# Mutating a nanobody against chorismate mutase

The surface covered by this nanobody is a mostly helical patch of a Burkholderiales chorismate mutase, where nonpolar side chains lie among charged ones. The structures and outcomes described here are a model's predictions, plausible but never checked by experiment.

Target sequence: MTRAIEKVKPCQDMQDVRGAINALDDVLVPLLVERVAYMTQAARIKQRASQVRDEARIEDIVRRVRQAALREGGDSDVIEQIYRSMMEACIAFEEREFVRLRETSNQGEGA

Starting nanobody: QVQLVQSGGGLVQAGGSLRLSCAASVRLSDLFAMGWYRQAPGKQRELVADIFLSGRIYYADSGKGRFTISRDNAKNTVYLQMNRLKPEDTAVYYCHALDAEDPDTAAWGQGTQVTVSS

Predicted complex (target, then binder):
Amino acid sequence: MTRAIEKVKPCQDMQDVRGAINALDDVLVPLLVERVAYMTQAARIKQRASQVRDEARIEDIVRRVRQAALREGGDSDVIEQIYRSMMEACIAFEEREFVRLRETSNQGEGA
Amino acid sequence: QVQLVQSGGGLVQAGGSLRLSCAASVRLSDLFAMGWYRQAPGKQRELVADIFLSGRIYYADSGKGRFTISRDNAKNTVYLQMNRLKPEDTAVYYCHALDAEDPDTAAWGQGTQVTVSS
Repeated sequence: MTRAIEKVKPCQDMQDVRGAINALDDVLVPLLVERVAYMTQAARIKQRASQVRDEARIEDIVRRVRQAALREGGDSDVIEQIYRSMMEACIAFEEREFVRLRETSNQGEGA
Repeated sequence: QVQLVQSGGGLVQAGGSLRLSCAASVRLSDLFAMGWYRQAPGKQRELVADIFLSGRIYYADSGKGRFTISRDNAKNTVYLQMNRLKPEDTAVYYCHALDAEDPDTAAWGQGTQVTVSS
């Protein structure tokens, strides 16, 4: 019922603003860590390297987060920009994980 | 099966530079990733740098800021430029590649010794 924008408290100075942002980051970072960690599972499950970047899924996520931003009273353009940057970071991590999971153990492969 | 042939390496004084080369038996566009690992005596093999088909590059912390990976698609070759070398960089360097269509097993080059003297 309460939209996210309605939870924003009035601030008197920048110390108030920075304190509020720090508190939000304490909630956000754990969620982002979880989200990034799912890329390791995606890298394991995908059978071909071409599947690592999925343009249709990217655009589907953008549509969903824009709608969620609007429902919460936020700026959907800003949320999309954040999500596109985050998804690029996640795809880059997934590329690394895709390779890592397919190298052999330190003991079994190499010259 | 992808075959990788390495060249370069050798003995260099600390602060010096070396360039490693790795030639693939296939087009680089057929490879999802190429790059280097290294293994010092008594240590586990560790990632140094990767370049991906997407063009993205990843550097492990040990060489970040000093090493540069690049590719020449016409020659099917990937390069590792290593600058400001330290004795801690002494290791056998192995090129690796992951096939884009059959990614289940990485291919490895024969290894190249890099020795950095103080």

Numbering runs sequentially along each chain, not by an antibody scheme. Each round mutated the parent sequence, the best design up to that point, and only an improved variant replaced it. Mutations came in groups, so none could be credited alone.

## Round 1: F to K at positions 32 and 52, H to I at position 96

With these mutations, the binder was predicted to bind far less tightly. Its F32, in CDR1, had packed against target A49, E95, F98 and V99, and its F52, in CDR2, against target E95, R96 and V99. No reliable pose emerged, perhaps because charged lysines suit the nonpolar F98 and V99 poorly.

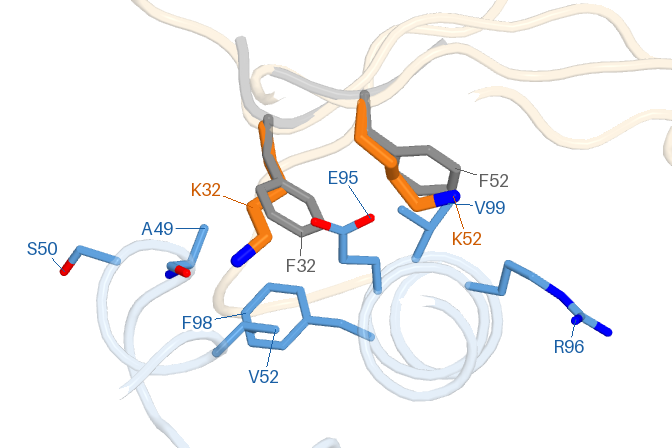
F to K at positions 32 and 52, overlaid on the parent's pose near target F98 and V99, with old side chains gray, new ones orange and target residues blue. Each close-up shows one of several predicted models, with close polar atoms joined by dashes; some don't hold up in repeat predictions, and the text doesn't count them.

## Round 2: F to Q at position 52, Y to F at 58, D to V at 104, T to S at 105

This variant's predicted affinity came out far behind the parent's, and its placement was uncertain. Binder positions 104 and 105 had made little contact, so losing the F52 ring seemed a likelier cause.

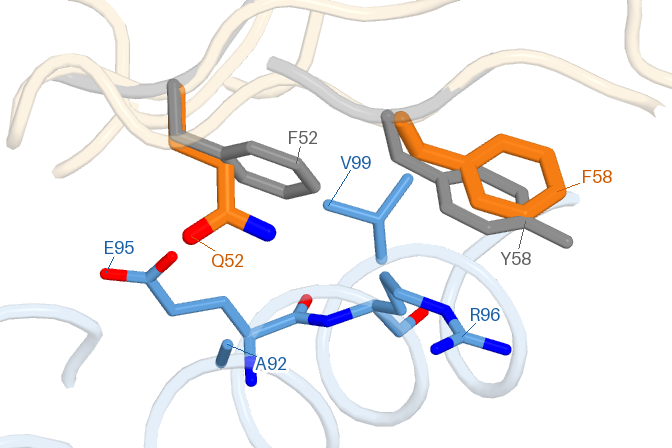
F to Q at 52 and Y to F at 58, overlaid on the parent's pose near target E95, R96 and V99.

## Round 3: F to I at position 32, A to N at 33, Y to Q at 58

There was reason to expect much weaker binding, and the model settled on no pose. Isoleucine is nonpolar but may not have matched the reach of binder F32, while N33 put a polar group where alanine had grazed target V99.

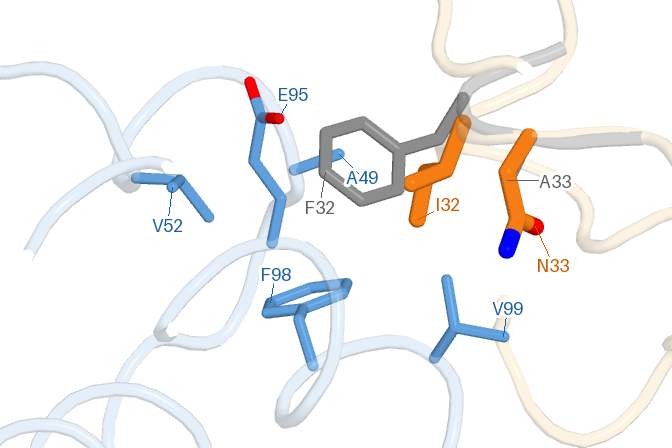
F to I at 32 and A to N at 33, overlaid on the parent's pose near target F98 and V99.

## Round 4: F to A at position 32, S to Y at 54, L to I at 98, D to K at 104

The binder appeared, in the model, to hold far less tightly, with no dependable pose. The mutations removed its F32 ring and the S54 hydroxyl that had hydrogen-bonded to target E95, and reshaped L98, which had rested against target F98, V99 and R102.

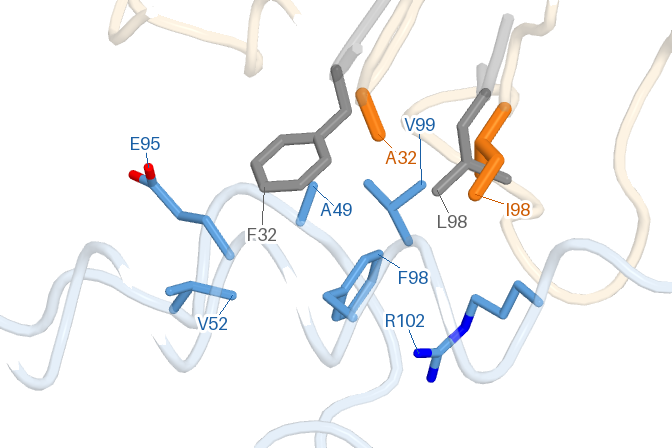
F to A at 32 and L to I at 98, near target F98, V99 and R102.

## Round 5: R to N at position 56, Y to N at 58, A to L at 100, T to E at 105

Predicted affinity came out ahead, and this variant became the parent sequence. Binder R56 had formed salt bridges with target E88 and E95 but lay near the like-charged target R53. Neutral N56 avoided that repulsion and hydrogen-bonded to E95, while N58 still touched target R96. In CDR3, L100 packed against target A49 and S50 and formed backbone-to-backbone hydrogen bonds with both, plausibly anchoring the loop.

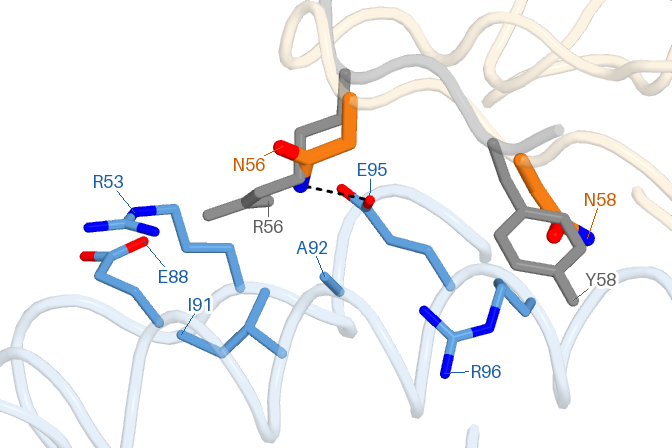
R to N at 56 and Y to N at 58, near target R53, E88, E95 and R96.

## Round 6: A to V at position 33, N to Y at 58, P to S at 103

Stronger binding was expected, and all three mutations were carried forward. The binder's larger V33 packed on target V99, which alanine had only grazed, and Y58 kept the contact with target R96. Binder S103 retained proline's packing on target R48 and F98 and hydrogen-bonded to the target's A49 backbone, something proline has no donor for.

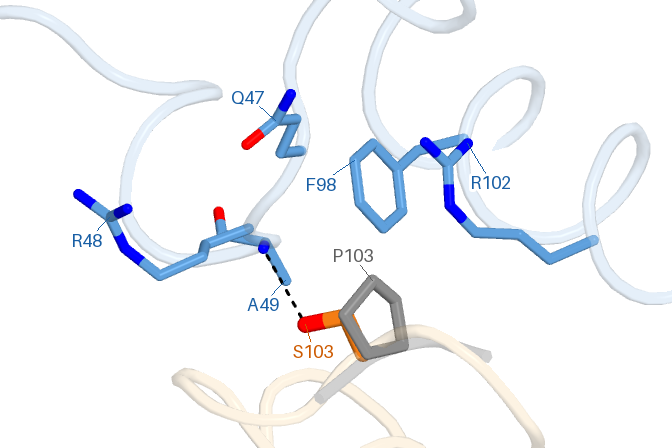
P to S at 103, near target R48, A49 and F98.

## Round 7: F to E at position 52, E to D at 101, S to N at 103

With these mutations, modelled binding was far looser and no pose was convincing. A charge replaced the binder's F52 ring beside target E95 and V99. Binder E101 had made a salt bridge with target R48 and a hydrogen bond with target S50, which the shorter aspartate might not reach.

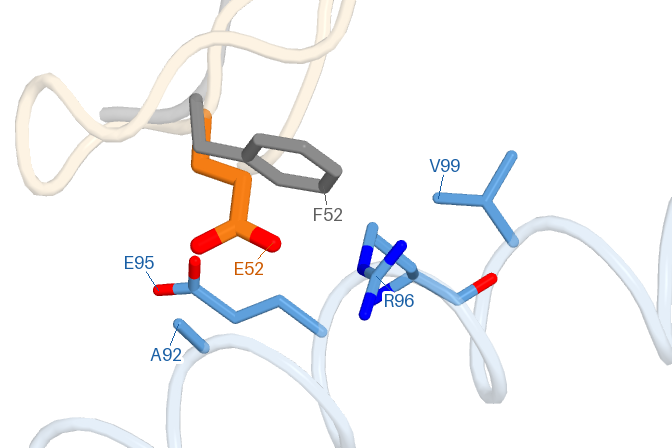
F to E at 52, overlaid on the parent's pose near target E95, R96 and V99.

## Round 8: S to N at position 54, E to Y at 101, S to D at 103

Computed affinity fell far behind the parent's. Binder N54 still hydrogen-bonded to target E95, and D103 gained a salt bridge with target R48. However, Y101 lost glutamate's bonds to target R48 and S50, and L100 lost its backbone pairing, suggesting that the new salt bridge could not compensate for a loosened CDR3.

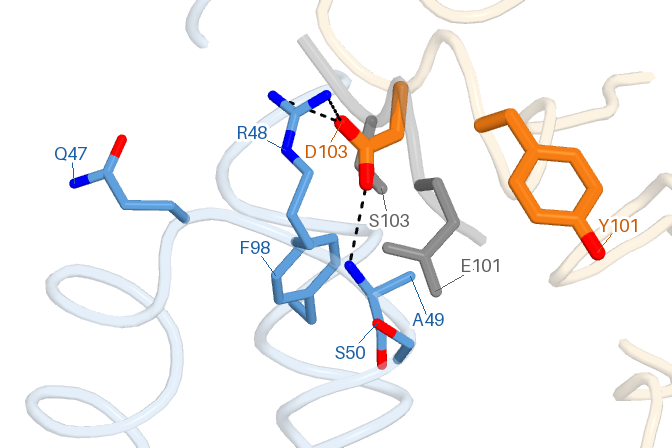
S to D at 103 and E to Y at 101, near target R48, A49 and S50.

## Round 9: Y to E at position 58, E to Q at 105, A to L at 106

There was reason to expect stronger binding, and this variant became the parent sequence. Binder E58 kept the packing on target R96 and added a salt bridge with it. Binder L106 reached target R102 and E103, whose long side chains offer carbon surface to pack on. Binder Q105 made no lasting contact.

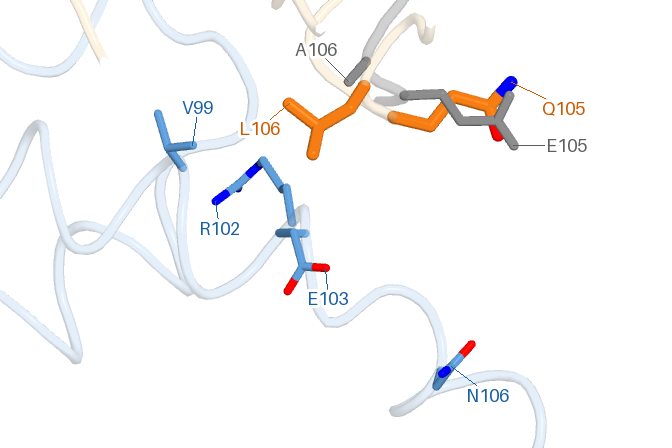
A to L at 106 and E to Q at 105, near target R102 and E103.

## Round 10: F to M at position 32, D to N at 50, S to R at 103

The binder was predicted to bind less tightly. Its M32 kept part of phenylalanine's packing but lost target V52 and E95. Its R103 traded serine's contacts with target R48, A49 and F98 for hydrogen bonds to the target backbone at R44 and K46, and brought positive charge near target R102. Either change could have outweighed the contacts gained.

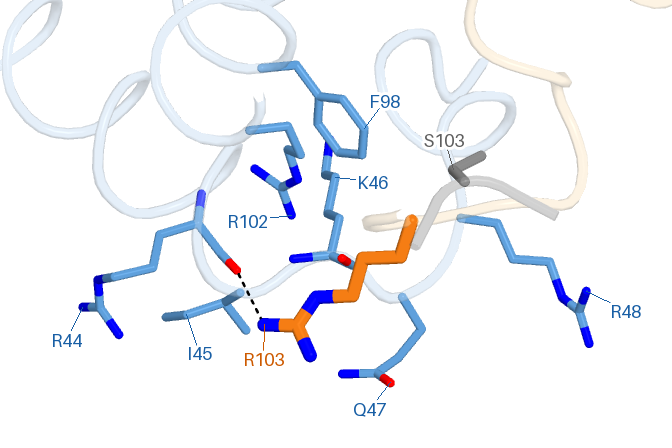
S to R at 103, near target R44, K46 and R102.

## Round 11: D to Q at position 50, S to F at 54, D to G at 104

Predicted affinity came out far behind. Binder F54 could not replace serine's hydrogen bond to target E95, and the unmutated S103 lost its hold on target R48 and A49. Binder positions 50 and 104 hardly touched the target before or after, so their part was unclear.

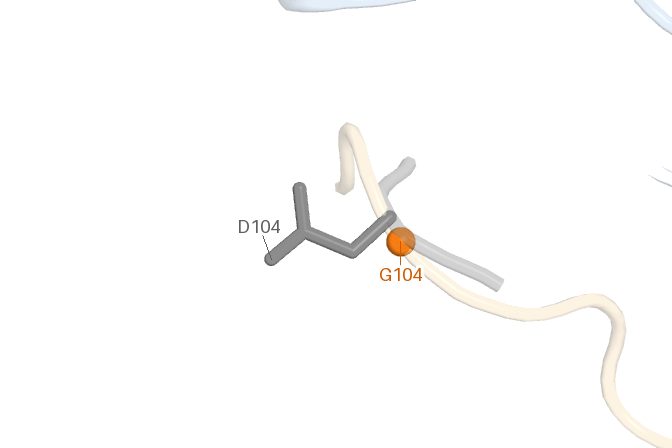
D to G at 104, with no target residue near enough to draw.

## Round 12: F to W at position 32, D to N at 50, E to L at 58, E to D at 101

Much weaker binding was expected, and no trustworthy pose was found. Tryptophan may have been too bulky for the site of binder F32. Leucine could not keep the salt bridge with target R96, and the side chain paired with target R48 was shortened.

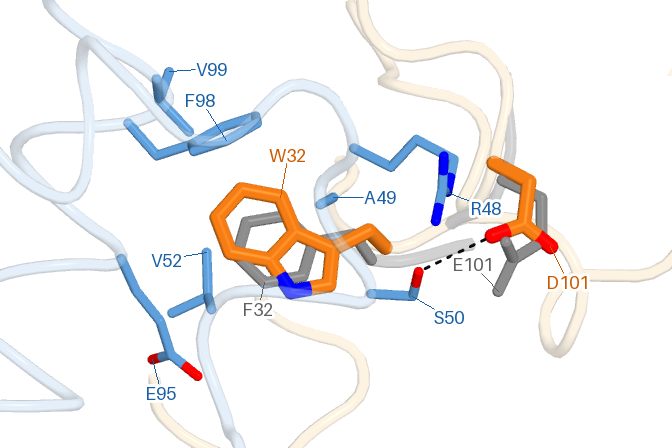
F to W at 32 and E to D at 101, near target R48, V52 and F98.

## Round 13: F to Y at position 52, S to K at 54, H to V at 96

In the model, the binder held far less tightly and shifted on the target. Its Y52 lost phenylalanine's contact with target R96. Its K54 formed a salt bridge with target E95 but sat near target R53, perhaps restoring the repulsion relieved in round 5. Binder W108 also lost its packing on target E103.

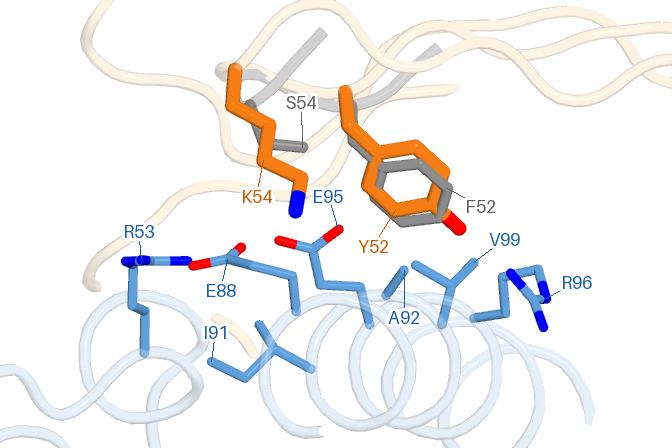
F to Y at 52 and S to K at 54, near target R53, E95 and R96.

## Round 14: N to L at position 56, L to E at 98, D to N at 99, S to P at 103

Computed affinity dropped far below the parent's, and the pose was undetermined. The mutations removed the binder side chains that had hydrogen-bonded to target E95 (N56) and A49 (S103). Earlier parents had tolerated P103, so the charge replacing binder L98 against target F98 was more suspect.

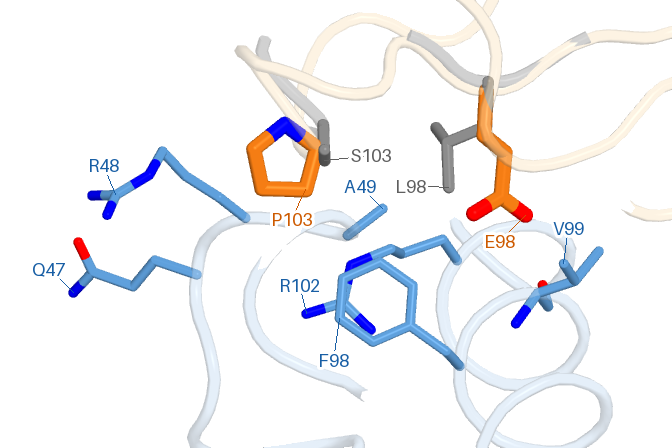
S to P at 103 and L to E at 98, overlaid on the parent's pose near target A49 and F98.

## Round 15: E to Y at position 58, S to A at 103, D to E at 104

There was reason to expect weaker binding. Binder Y58 packed on target R96 without the salt bridge. Binder A103 kept a backbone hydrogen bond to target R102 but lost serine's contacts with target R48, A49 and F98. Both losses probably mattered.

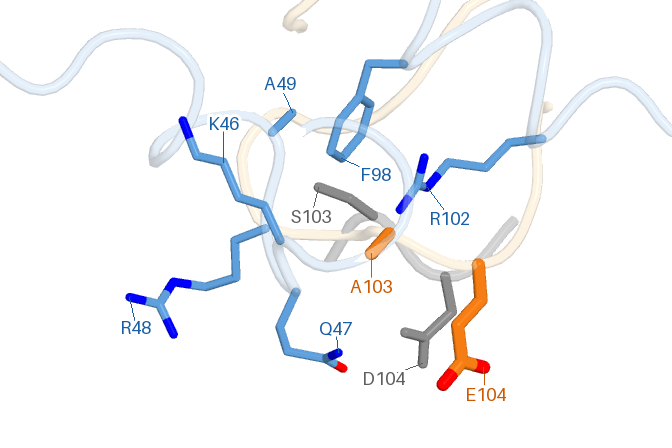
S to A at 103 and D to E at 104, near target R48, A49 and R102.

## Round 16: V to T at position 33, F to R at 52, N to I at 56, L to Y at 98

The binder was predicted to bind far less tightly and could not be placed reliably. Polar groups replaced its nonpolar contacts with target F98 and V99, while I56 could not offer asparagine's hydrogen bond to target E95.

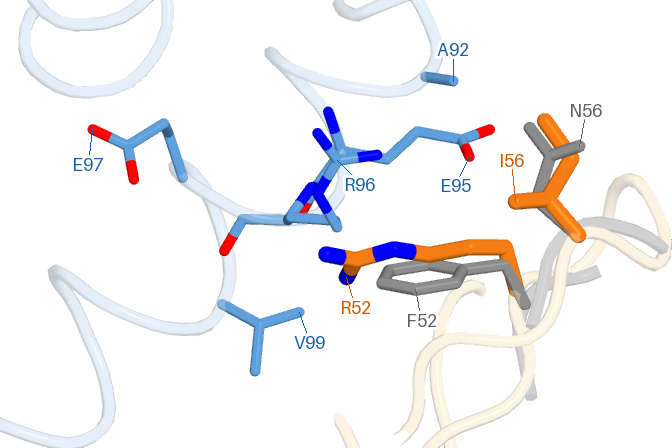
F to R at 52 and N to I at 56, overlaid on the parent's pose near target E95, R96 and V99.

## What the target wants from a binder

The best design came from round 9, with a confidently modelled interface and predicted binding far stronger than the start's. It carried the new residues V33, N56, E58, L100, S103, Q105 and L106.

Final nanobody: QVQLVQSGGGLVQAGGSLRLSCAASVRLSDLFVMGWYRQAPGKQRELVADIFLSGNIEYADSGKGRFTISRDNAKNTVYLQMNRLKPEDTAVYYCHALDLEDSDQLAWGQGTQVTVSS

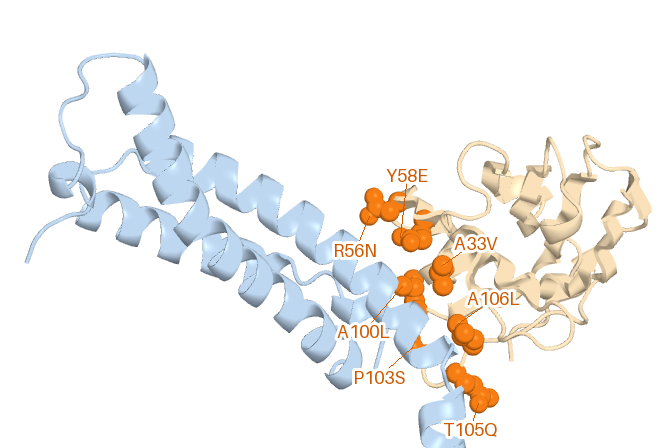
The final complex, with the target pale blue, the binder pale orange and side chains differing from the start as orange spheres.

The predictions favored a nonpolar center, with binder F32, V33, F52 and L98 covering target F98 and V99. Around it, they favored small, neutral hydrogen-bonding residues at 54 and 56 for target E95, and glutamates at 58 and 101 for target R96 and R48. In CDR3, they favored L100 paired with the target backbone at A49 and S50, serine at 103, and L106 against target R102 and E103. Framework Y37, R45 and W108 also met target E103.

Every variant that replaced binder F32, F52, S54, L98 or E101 fared worse, though always alongside other mutations. The predictions argued against charge in the nonpolar center, positive side chains near target R53 or R102, and any change that loosened the CDR3 backbone pairing.